The target is coenzyme PQQ synthesis protein D (PqqD) from Nocardia.

Target sequence, possibly a single domain: MTPKQLADISVALQPHAVCRRTTSGLTMLFDRAKGVMYELNESASAIVELLSTDPMPVGQIVDTLCAQFEAPSEEIAADVQVFVDDFLEAGMLKTS

Starting nanobody, numbered sequentially along the chain: QVQLVESGGGLAQAGGSLRLSCAASGRSIDDFSVAWFRQPPGKEREFVAAGRWALGITYYADSVKGRFTISRDNAKNTVYLQMNSLKPEDTAVYYCAAASRIGSIGDELYDYWGQGTQVTVSS

Computed backbone of the complex, before any changes:
């Protein structure tokens, strides 16, 4: 799937994927079904926080992060794509 | 395409600490999600902890949260599991494993495995 094709797909957190903000300002993501806790860095936290309320198109996630982080937009898009693909496979995200 | 060798296992007292190492060769650990699994005596292999450092993610089973820490040294192409506050129920053979994507807690998603290192925790 190309980055452009993925950009139009909306993703959401699964109901069993619970996020909580730490005192450091980063996000922990908890899989209540499997009993797994994910510790996320700043960029991964930002992705999960965007998804915490509503589904979002992947392209919108990329655009939002480009406004927030000082990195080339192609690198941000690639990182978001891998993140989304991996968490879809892990059962933490769903397409909507 | 990647070879994984565990070391650092042994005997510990309850409440003690051990540090396991997983030395990788052939490919960079940044290409993978690298995980620790363990197999207690007479039980199925179970997930312990993993890292997908290219994405800035580490993750842990609830049973080891707060006691175990997964980390890496890219210069040595090595992943570590720091095990603190050890309990007799941590007794197991510990395996290092790698997958090309973030793995779930299922061992079937991991393509590359080490041979394991024994950890024994006495009371």
């Amino acid at each position: 799937m190309t980055p452009k094709q993925l950009a139009d797909i909306s993703v959401a957190l699964q109901p069993h994927a619970v996020c909580r903000r730490t005192t450091s300002g980063l996000t922990m993501l908890f899989d209540r079904a499997k009993g797994v806790m994910y510790e996320l860095n700043e960029s991964a936290s930002a992705i999960v926080e965007l998804l915490s309320t509503d589904p979002m198109p992947v392209g919108q996630i990329v655009d939002t992060l480009c406004a927030q982080f000082e990195a080339p937009s192609e690198e941000i898009a690639a990182d978001v794509q891998v993140f989304v693909d991996d968490f879809l496979e892990a059962g933490m995200l769903k397409t909507s | 395409q990647v070879q994984l060798v565990e070391s650092g296992g042994g005997l510990a007292q309850a409440g003690g600490s051990l540090r396991l190492s997983c030395a990788a060769s052939g490919r960079s650990i940044d290409d993978f999600s690298v995980a620790w699994f363990r197999q207690p005596p007479g039980k199925e292999r179970e997930f312990v902890a993993a890292g997908r450092w290219a994405l800035g993610i580490t993750y842990y089973a609830d049973s080891v949260k707060g006691r175990f820490t997964i980390s890496r040294d890219n210069a040595k192409n090595t992943v570590y599991l720091q095990m603190n506050s050890l309990k007799p129920e941590d007794t197991a053979v510990y395996y290092c494993a790698a997958a090309s994507r973030i793995g779930s807690i299922g061992d079937e998603l991991y393509d590359y495995w080490g041979q394991g290192t024994q950890v024994t925790v006495s009371s």

All structures here are predicted, and the binding outcomes derive from scoring their interfaces, not from measurement.

## Mutant 1: position 56

Changing glycine 56 to glutamine in CDR2 is predicted to diminish binding greatly. Gly56 forms a backbone hydrogen bond with the target's loop residue Asn41, whereas the mutant has no reliable pose. This close approach may need glycine's small size or flexibility. The starting design remains the current lead.

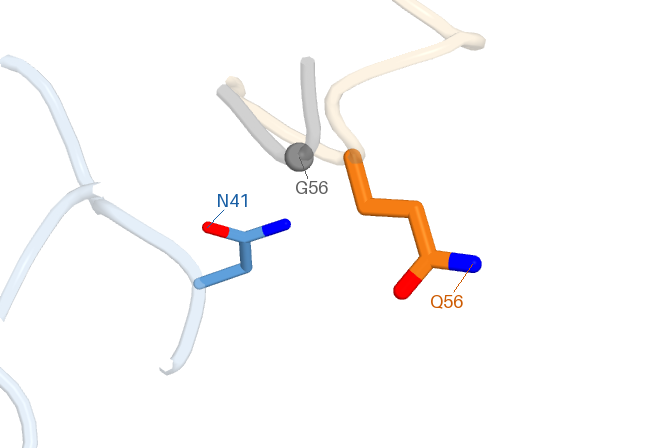
Glycine 56 to glutamine near target Asn41, with the old residue gray, the new orange and the target blue. Throughout, dashed lines are the polar contacts of just the one model drawn; the description keeps to bonds found in a majority of the models.

## Mutant 2: positions 55 and 58

With leucine 55 to alanine and threonine 58 to valine, both in CDR2, predicted binding is stronger. Leu55 rested against the target's helical Val82; alanine only grazes it and nearby residues. Val58 keeps the backbone bond to target Glu39 and adds packing there. Elsewhere, binder Arg101 gains contact with target Glu89, while binder Tyr60 and Asp62 lose backbone bonds. Neither substitution can be credited alone, and both enter the current lead.

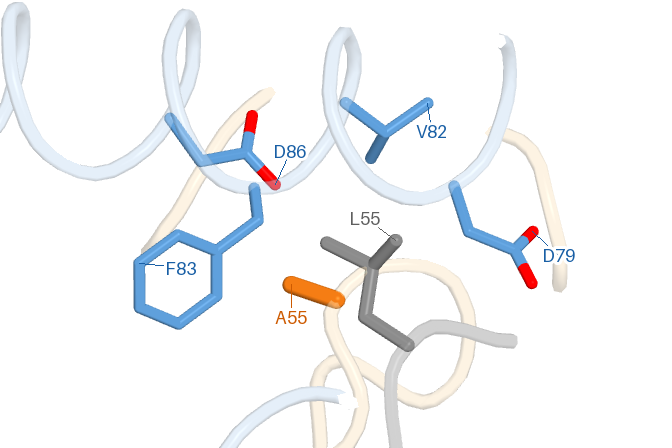
Leucine 55 to alanine beside target Val82, Phe83 and Asp86.

## Mutant 3: positions 57 and 59

Isoleucine 57 to histidine with tyrosine 59 to alanine, in CDR2, is predicted to bind worse. Histidine hydrogen-bonds to target Asp86 and still meets Phe87, but gives up isoleucine's contacts with Tyr38 and Leu40. Ala59 retains target Tyr38 but loses Val36. New framework contacts apparently cannot offset the lost hydrophobic packing, and the pair is dropped.

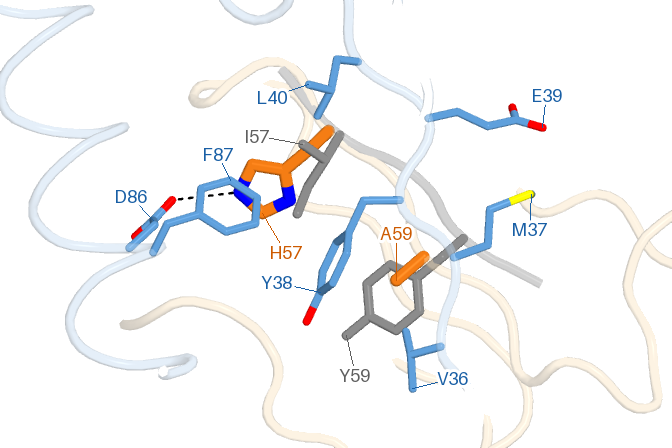
Isoleucine 57 to histidine and tyrosine 59 to alanine near target Val36, Tyr38, Leu40, Asp86 and Phe87.

## Mutant 4: positions 58 and 104

Combining valine 58 to threonine in CDR2 with serine 104 to proline in CDR3 scores far below the current lead. No dependable complex emerges. Val58 lay along target Glu39, while Ser104 had no consistent contact. Since the starting design accommodated threonine, proline's constraint on CDR3 is the likelier cause, though it is not isolated.

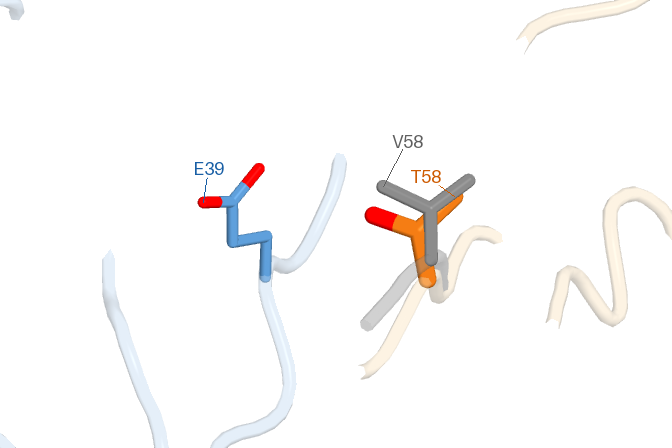
Valine 58 to threonine beside target Glu39.

## Mutant 5: positions 56 and 59

Predicted binding is much weaker after the CDR2 substitutions glycine 56 to isoleucine and tyrosine 59 to valine. The pose becomes uncertain. Isoleucine could crowd the backbone bond to target Asn41, echoing mutant 1, and valine offers less surface to target Val36 and Tyr38. Neither is retained.

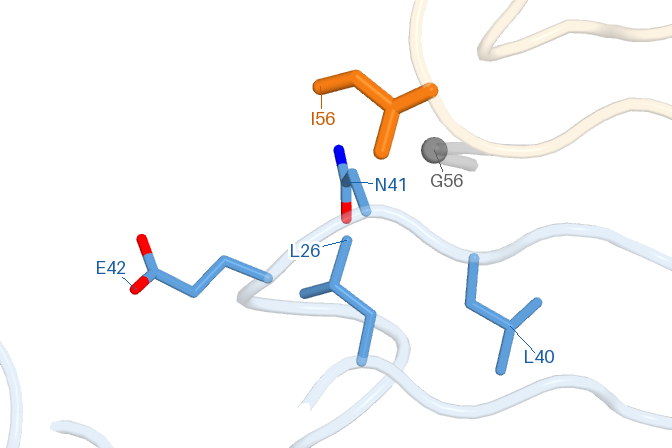
Glycine 56 to isoleucine, overlaid on the earlier pose near target Leu40, Asn41 and Glu42.

## Mutant 6: position 54

Alanine 54 to serine in CDR2 is predicted to diminish binding sharply. Ala54 only brushes target Val82, so its contacts do not explain why an added hydroxyl leaves the complex without a trustworthy pose. Alanine stays.

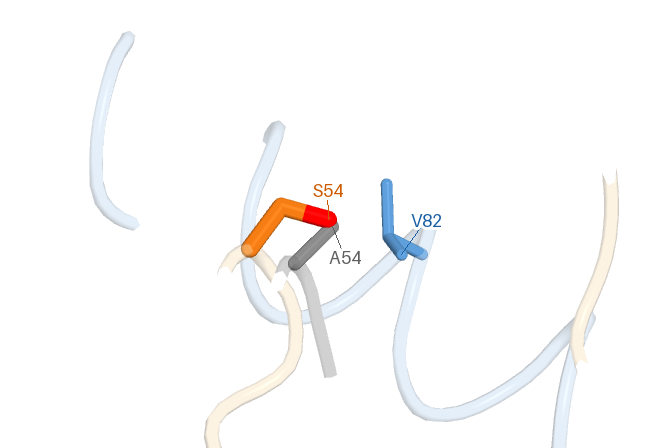
Alanine 54 to serine near target Val82.

## Mutant 7: positions 101 and 102

The CDR3 mutant carrying arginine 101 to methionine and isoleucine 102 to arginine is predicted to bind far worse. Arg101 formed a salt bridge with the target's helical Glu89, and Ile102 nestled against Tyr38, Asp86 and Phe87. The mutant cannot be placed reliably, perhaps because it removes that bridge and puts a charge against aromatic rings. Both are discarded.

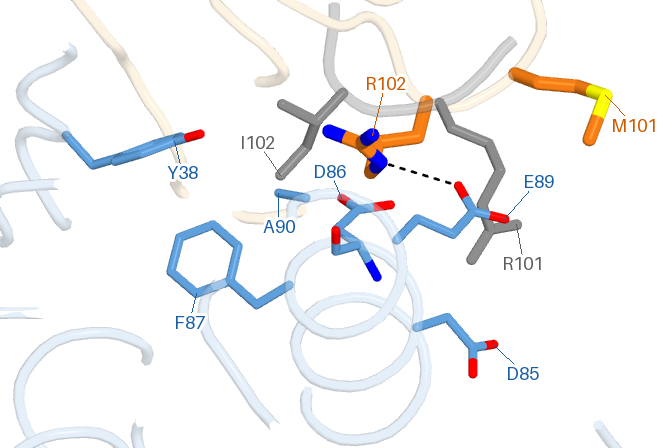
Arginine 101 to methionine and isoleucine 102 to arginine near target Tyr38, Asp86, Phe87 and Glu89.

## Mutant 8: position 59

Tyrosine 59 to methionine scores below the current lead. Methionine reaches the same target strand residues, Val36 and Tyr38, but a flexible chain may cover them less well than a flat ring. Framework backbone bonds return, while binder Val58 and Arg101 lose packing against target Glu39 and Glu89, respectively. Tyrosine is kept.

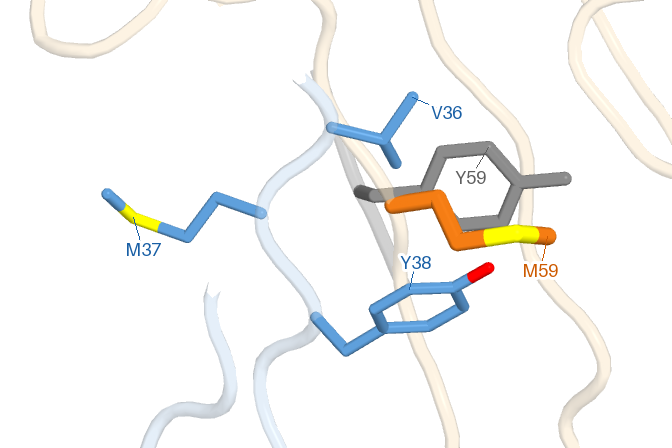
Tyrosine 59 to methionine beside target Val36 and Tyr38.

## Mutant 9: position 57

Isoleucine 57 to alanine is predicted to boost binding. Alanine keeps contact with target Phe87 but no longer reaches Tyr38 or Leu40, and binder Val58 loses its packing against target Glu39. These losses do not explain the gain, although isoleucine may have been slightly too bulky. This mutant becomes the current lead.

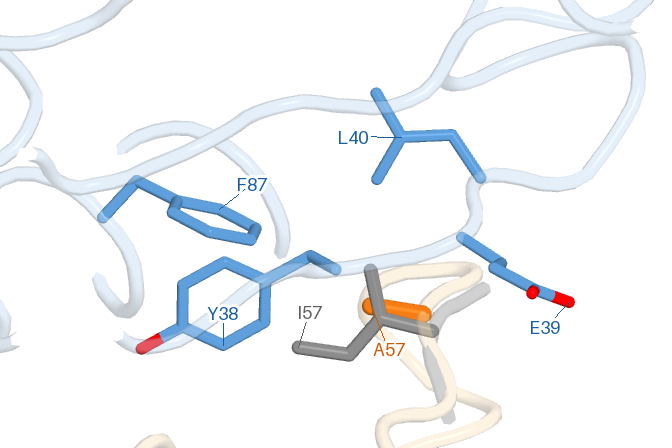
Isoleucine 57 to alanine near target Tyr38, Leu40 and Phe87.

## Mutant 10: positions 54 and 59

When alanine 54 to valine accompanies tyrosine 59 to phenylalanine, predicted binding is far weaker. Ala54 lay at the fringe of target Asp79 and Val82, and Tyr59 covered Val36 and Tyr38; the mutant adopts no convincing pose. Phenylalanine preserves the ring, so mutant 6 makes position 54 a plausible culprit. The current lead stands.

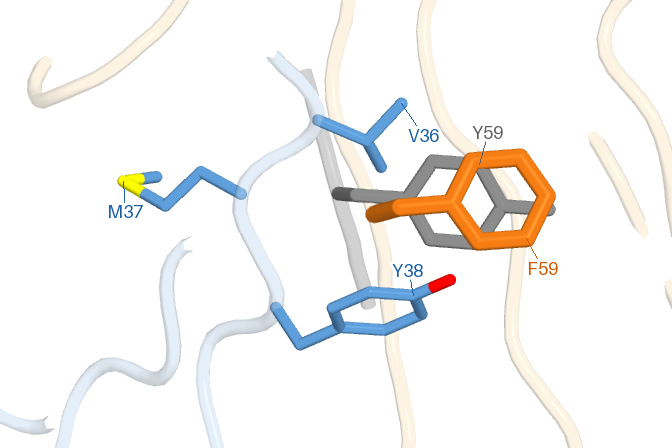
Tyrosine 59 to phenylalanine beside target Val36 and Tyr38.

## Mutant 11: positions 59 and 103

Tyrosine 59 to histidine, together with glycine 103 to valine in CDR3, is predicted to diminish binding severely. Its placement is unreliable. Histidine presents a smaller, more polar ring to target Val36 and Tyr38, while valine could crowd Tyr38 where glycine merely skimmed it. Either may be responsible, and neither is kept.

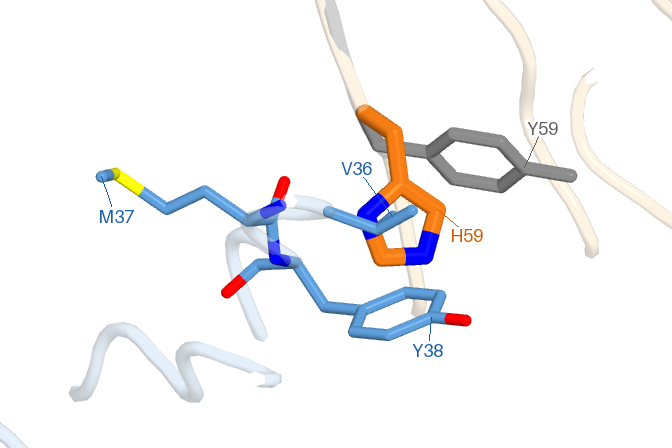
Tyrosine 59 to histidine, superposed on the earlier pose beside target Val36 and Tyr38.

## Mutant 12: position 55

Reverting alanine 55 to leucine scores far below the current lead. Ala55 now sits against target Asp86, and leucine yields no credible complex. Because the starting design accommodated leucine, the intervening substitutions may have settled CDR2 where there is less room beside the helix. Alanine remains.

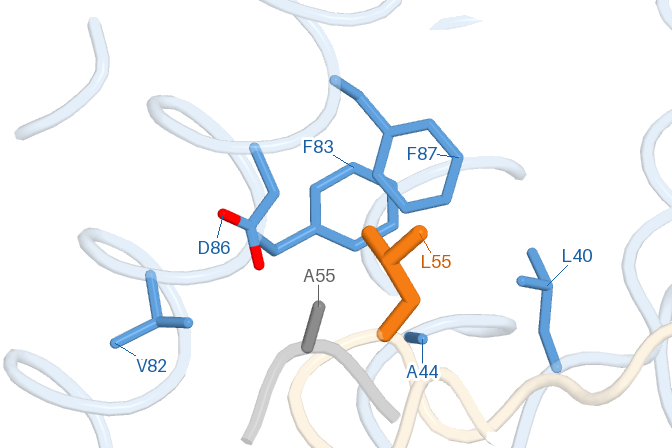
Alanine 55 to leucine, laid onto the earlier pose near target Val82, Phe83 and Asp86.

## Mutant 13: positions 57 and 59

Alanine 57 to valine with tyrosine 59 to tryptophan is predicted to boost binding substantially. Valine keeps target Phe87 and recovers Tyr38 and Leu40 with less bulk than isoleucine. Tryptophan lays a broader ring over target Val36 and Tyr38, and binder Ala55 shifts from target Asp86 to Phe83. Better hydrophobic fit probably underlies the gain, though the contributions cannot be separated. Both join the current lead.

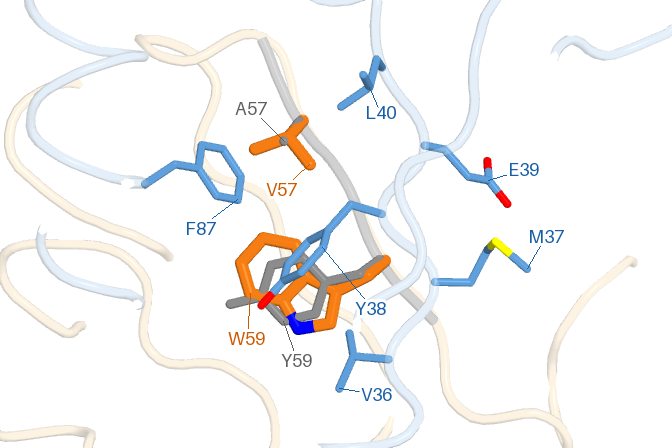
Alanine 57 to valine and tyrosine 59 to tryptophan against target Val36, Tyr38, Leu40 and Phe87.

## Mutant 14: positions 52 and 102

Pairing arginine 52 to isoleucine in CDR2 with isoleucine 102 to leucine gives a mutant predicted to bind much worse. No pose is well supported. Isoleucine cannot replace Arg52's salt bridge with target Asp86, and leucine's different branching may disturb the fit against target Tyr38, Asp86, Phe87 and Ala90. The lost charge seems the more drastic change, but is not tested alone. Both are rejected.

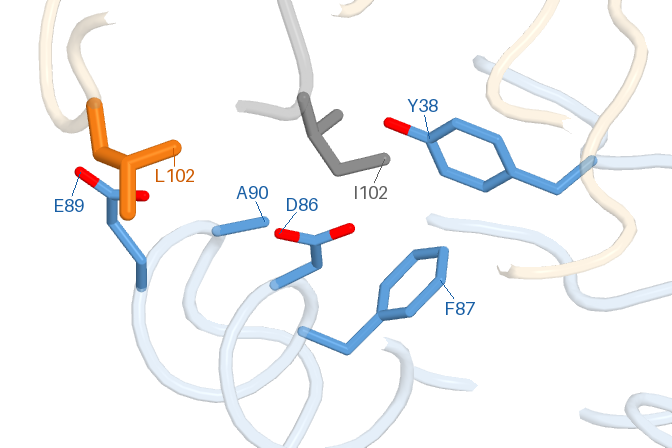
Isoleucine 102 to leucine, overlaid on the earlier pose near target Tyr38, Asp86, Phe87 and Ala90.

## Mutant 15: positions 57 and 101

With valine 57 to aspartate and arginine 101 to glutamine, predicted binding is considerably weaker. The complex loses a reliable arrangement. Aspartate would bury a charge among target Tyr38, Leu40 and Phe87, probably at high cost, and glutamine cannot form a salt bridge with target Glu89. The current lead is unchanged.

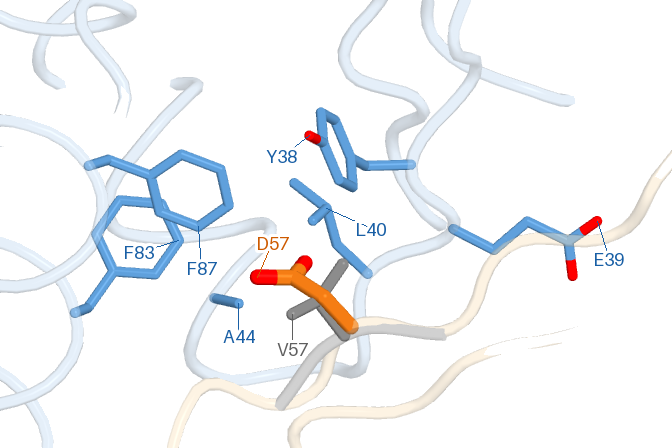
Valine 57 to aspartate, placed on the earlier pose among target Tyr38, Leu40 and Phe87.

## Mutant 16: positions 55 and 59

Alanine 55 to leucine plus tryptophan 59 to phenylalanine scores well below the current lead, by a large margin. Docking is again uncertain. Leucine may be too large where Ala55 meets target Phe83, consistent with mutant 12, and phenylalanine offers less ring surface to target Val36 and Tyr38. Neither is carried forward.

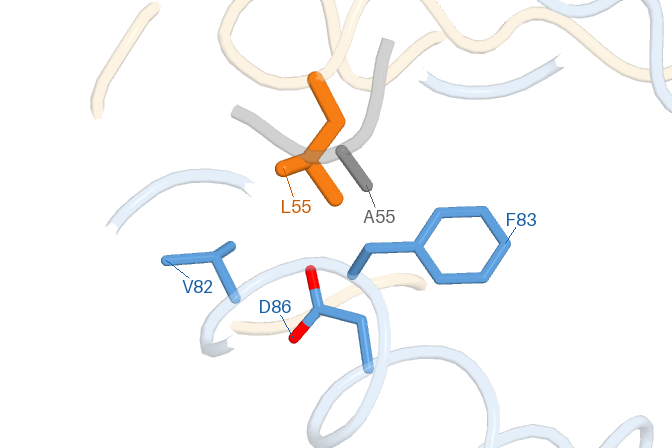
Alanine 55 to leucine beside target Val82, Phe83 and Asp86.

## Mutant 17: position 101

Arginine 101 to histidine leaves predicted binding essentially unchanged. Histidine still leans against target Glu89 but forms no salt bridge. That bridge therefore appears dispensable, which points toward the partner substitutions in mutants 7 and 15 as causes of their decline. Arginine is retained.

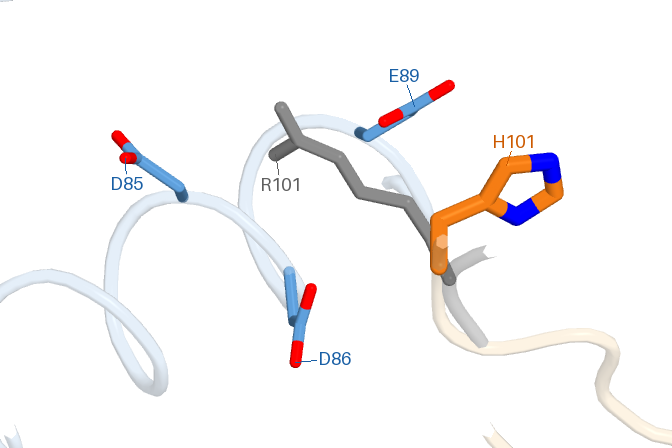
Arginine 101 to histidine near target Asp85, Asp86 and Glu89.

## The resulting design

Mutant 13 is the best overall, with a confidently modelled interface and far stronger predicted binding than the starting nanobody. It differs by leucine 55 to alanine, isoleucine 57 to valine, threonine 58 to valine and tyrosine 59 to tryptophan.

Final sequence: QVQLVESGGGLAQAGGSLRLSCAASGRSIDDFSVAWFRQPPGKEREFVAAGRWAAGVVWYADSVKGRFTISRDNAKNTVYLQMNSLKPEDTAVYYCAAASRIGSIGDELYDYWGQGTQVTVSS

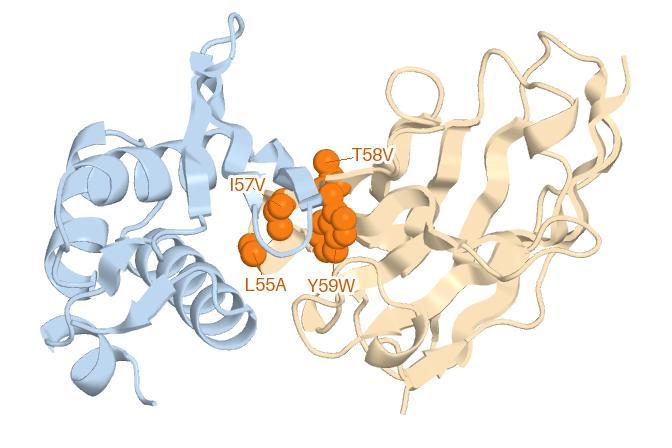
The whole final complex, with the target pale blue, the binder pale orange and side chains that differ from the start as orange spheres.

The predictions favor a binder whose CDR2 backbone pairs with target Glu39 and Asn41, through Val58 and Gly56, while hydrophobic side chains cover the neighboring strand and helix. Binder position 57 suits a compact nonpolar residue against target Tyr38, Leu40 and Phe87, and position 59 a broad aromatic ring over Val36 and Tyr38; valine and tryptophan are the best combination tried. In CDR3, Ile102 spans target Tyr38 and the helix around Phe87, and Ile105 meets Val36. The binder's Arg52 salt bridge to target Asp86 appears worth preserving, whereas position 101 accepts arginine or histidine beside Glu89.

The predictions disfavor replacing the binder's Ala54 or Gly56, restoring leucine at 55 in the evolved loop, and shrinking residue 59. Polar or charged residues at 57, arginine at 102, valine at 103 and proline at 104 also look best avoided, although that evidence comes only from paired substitutions.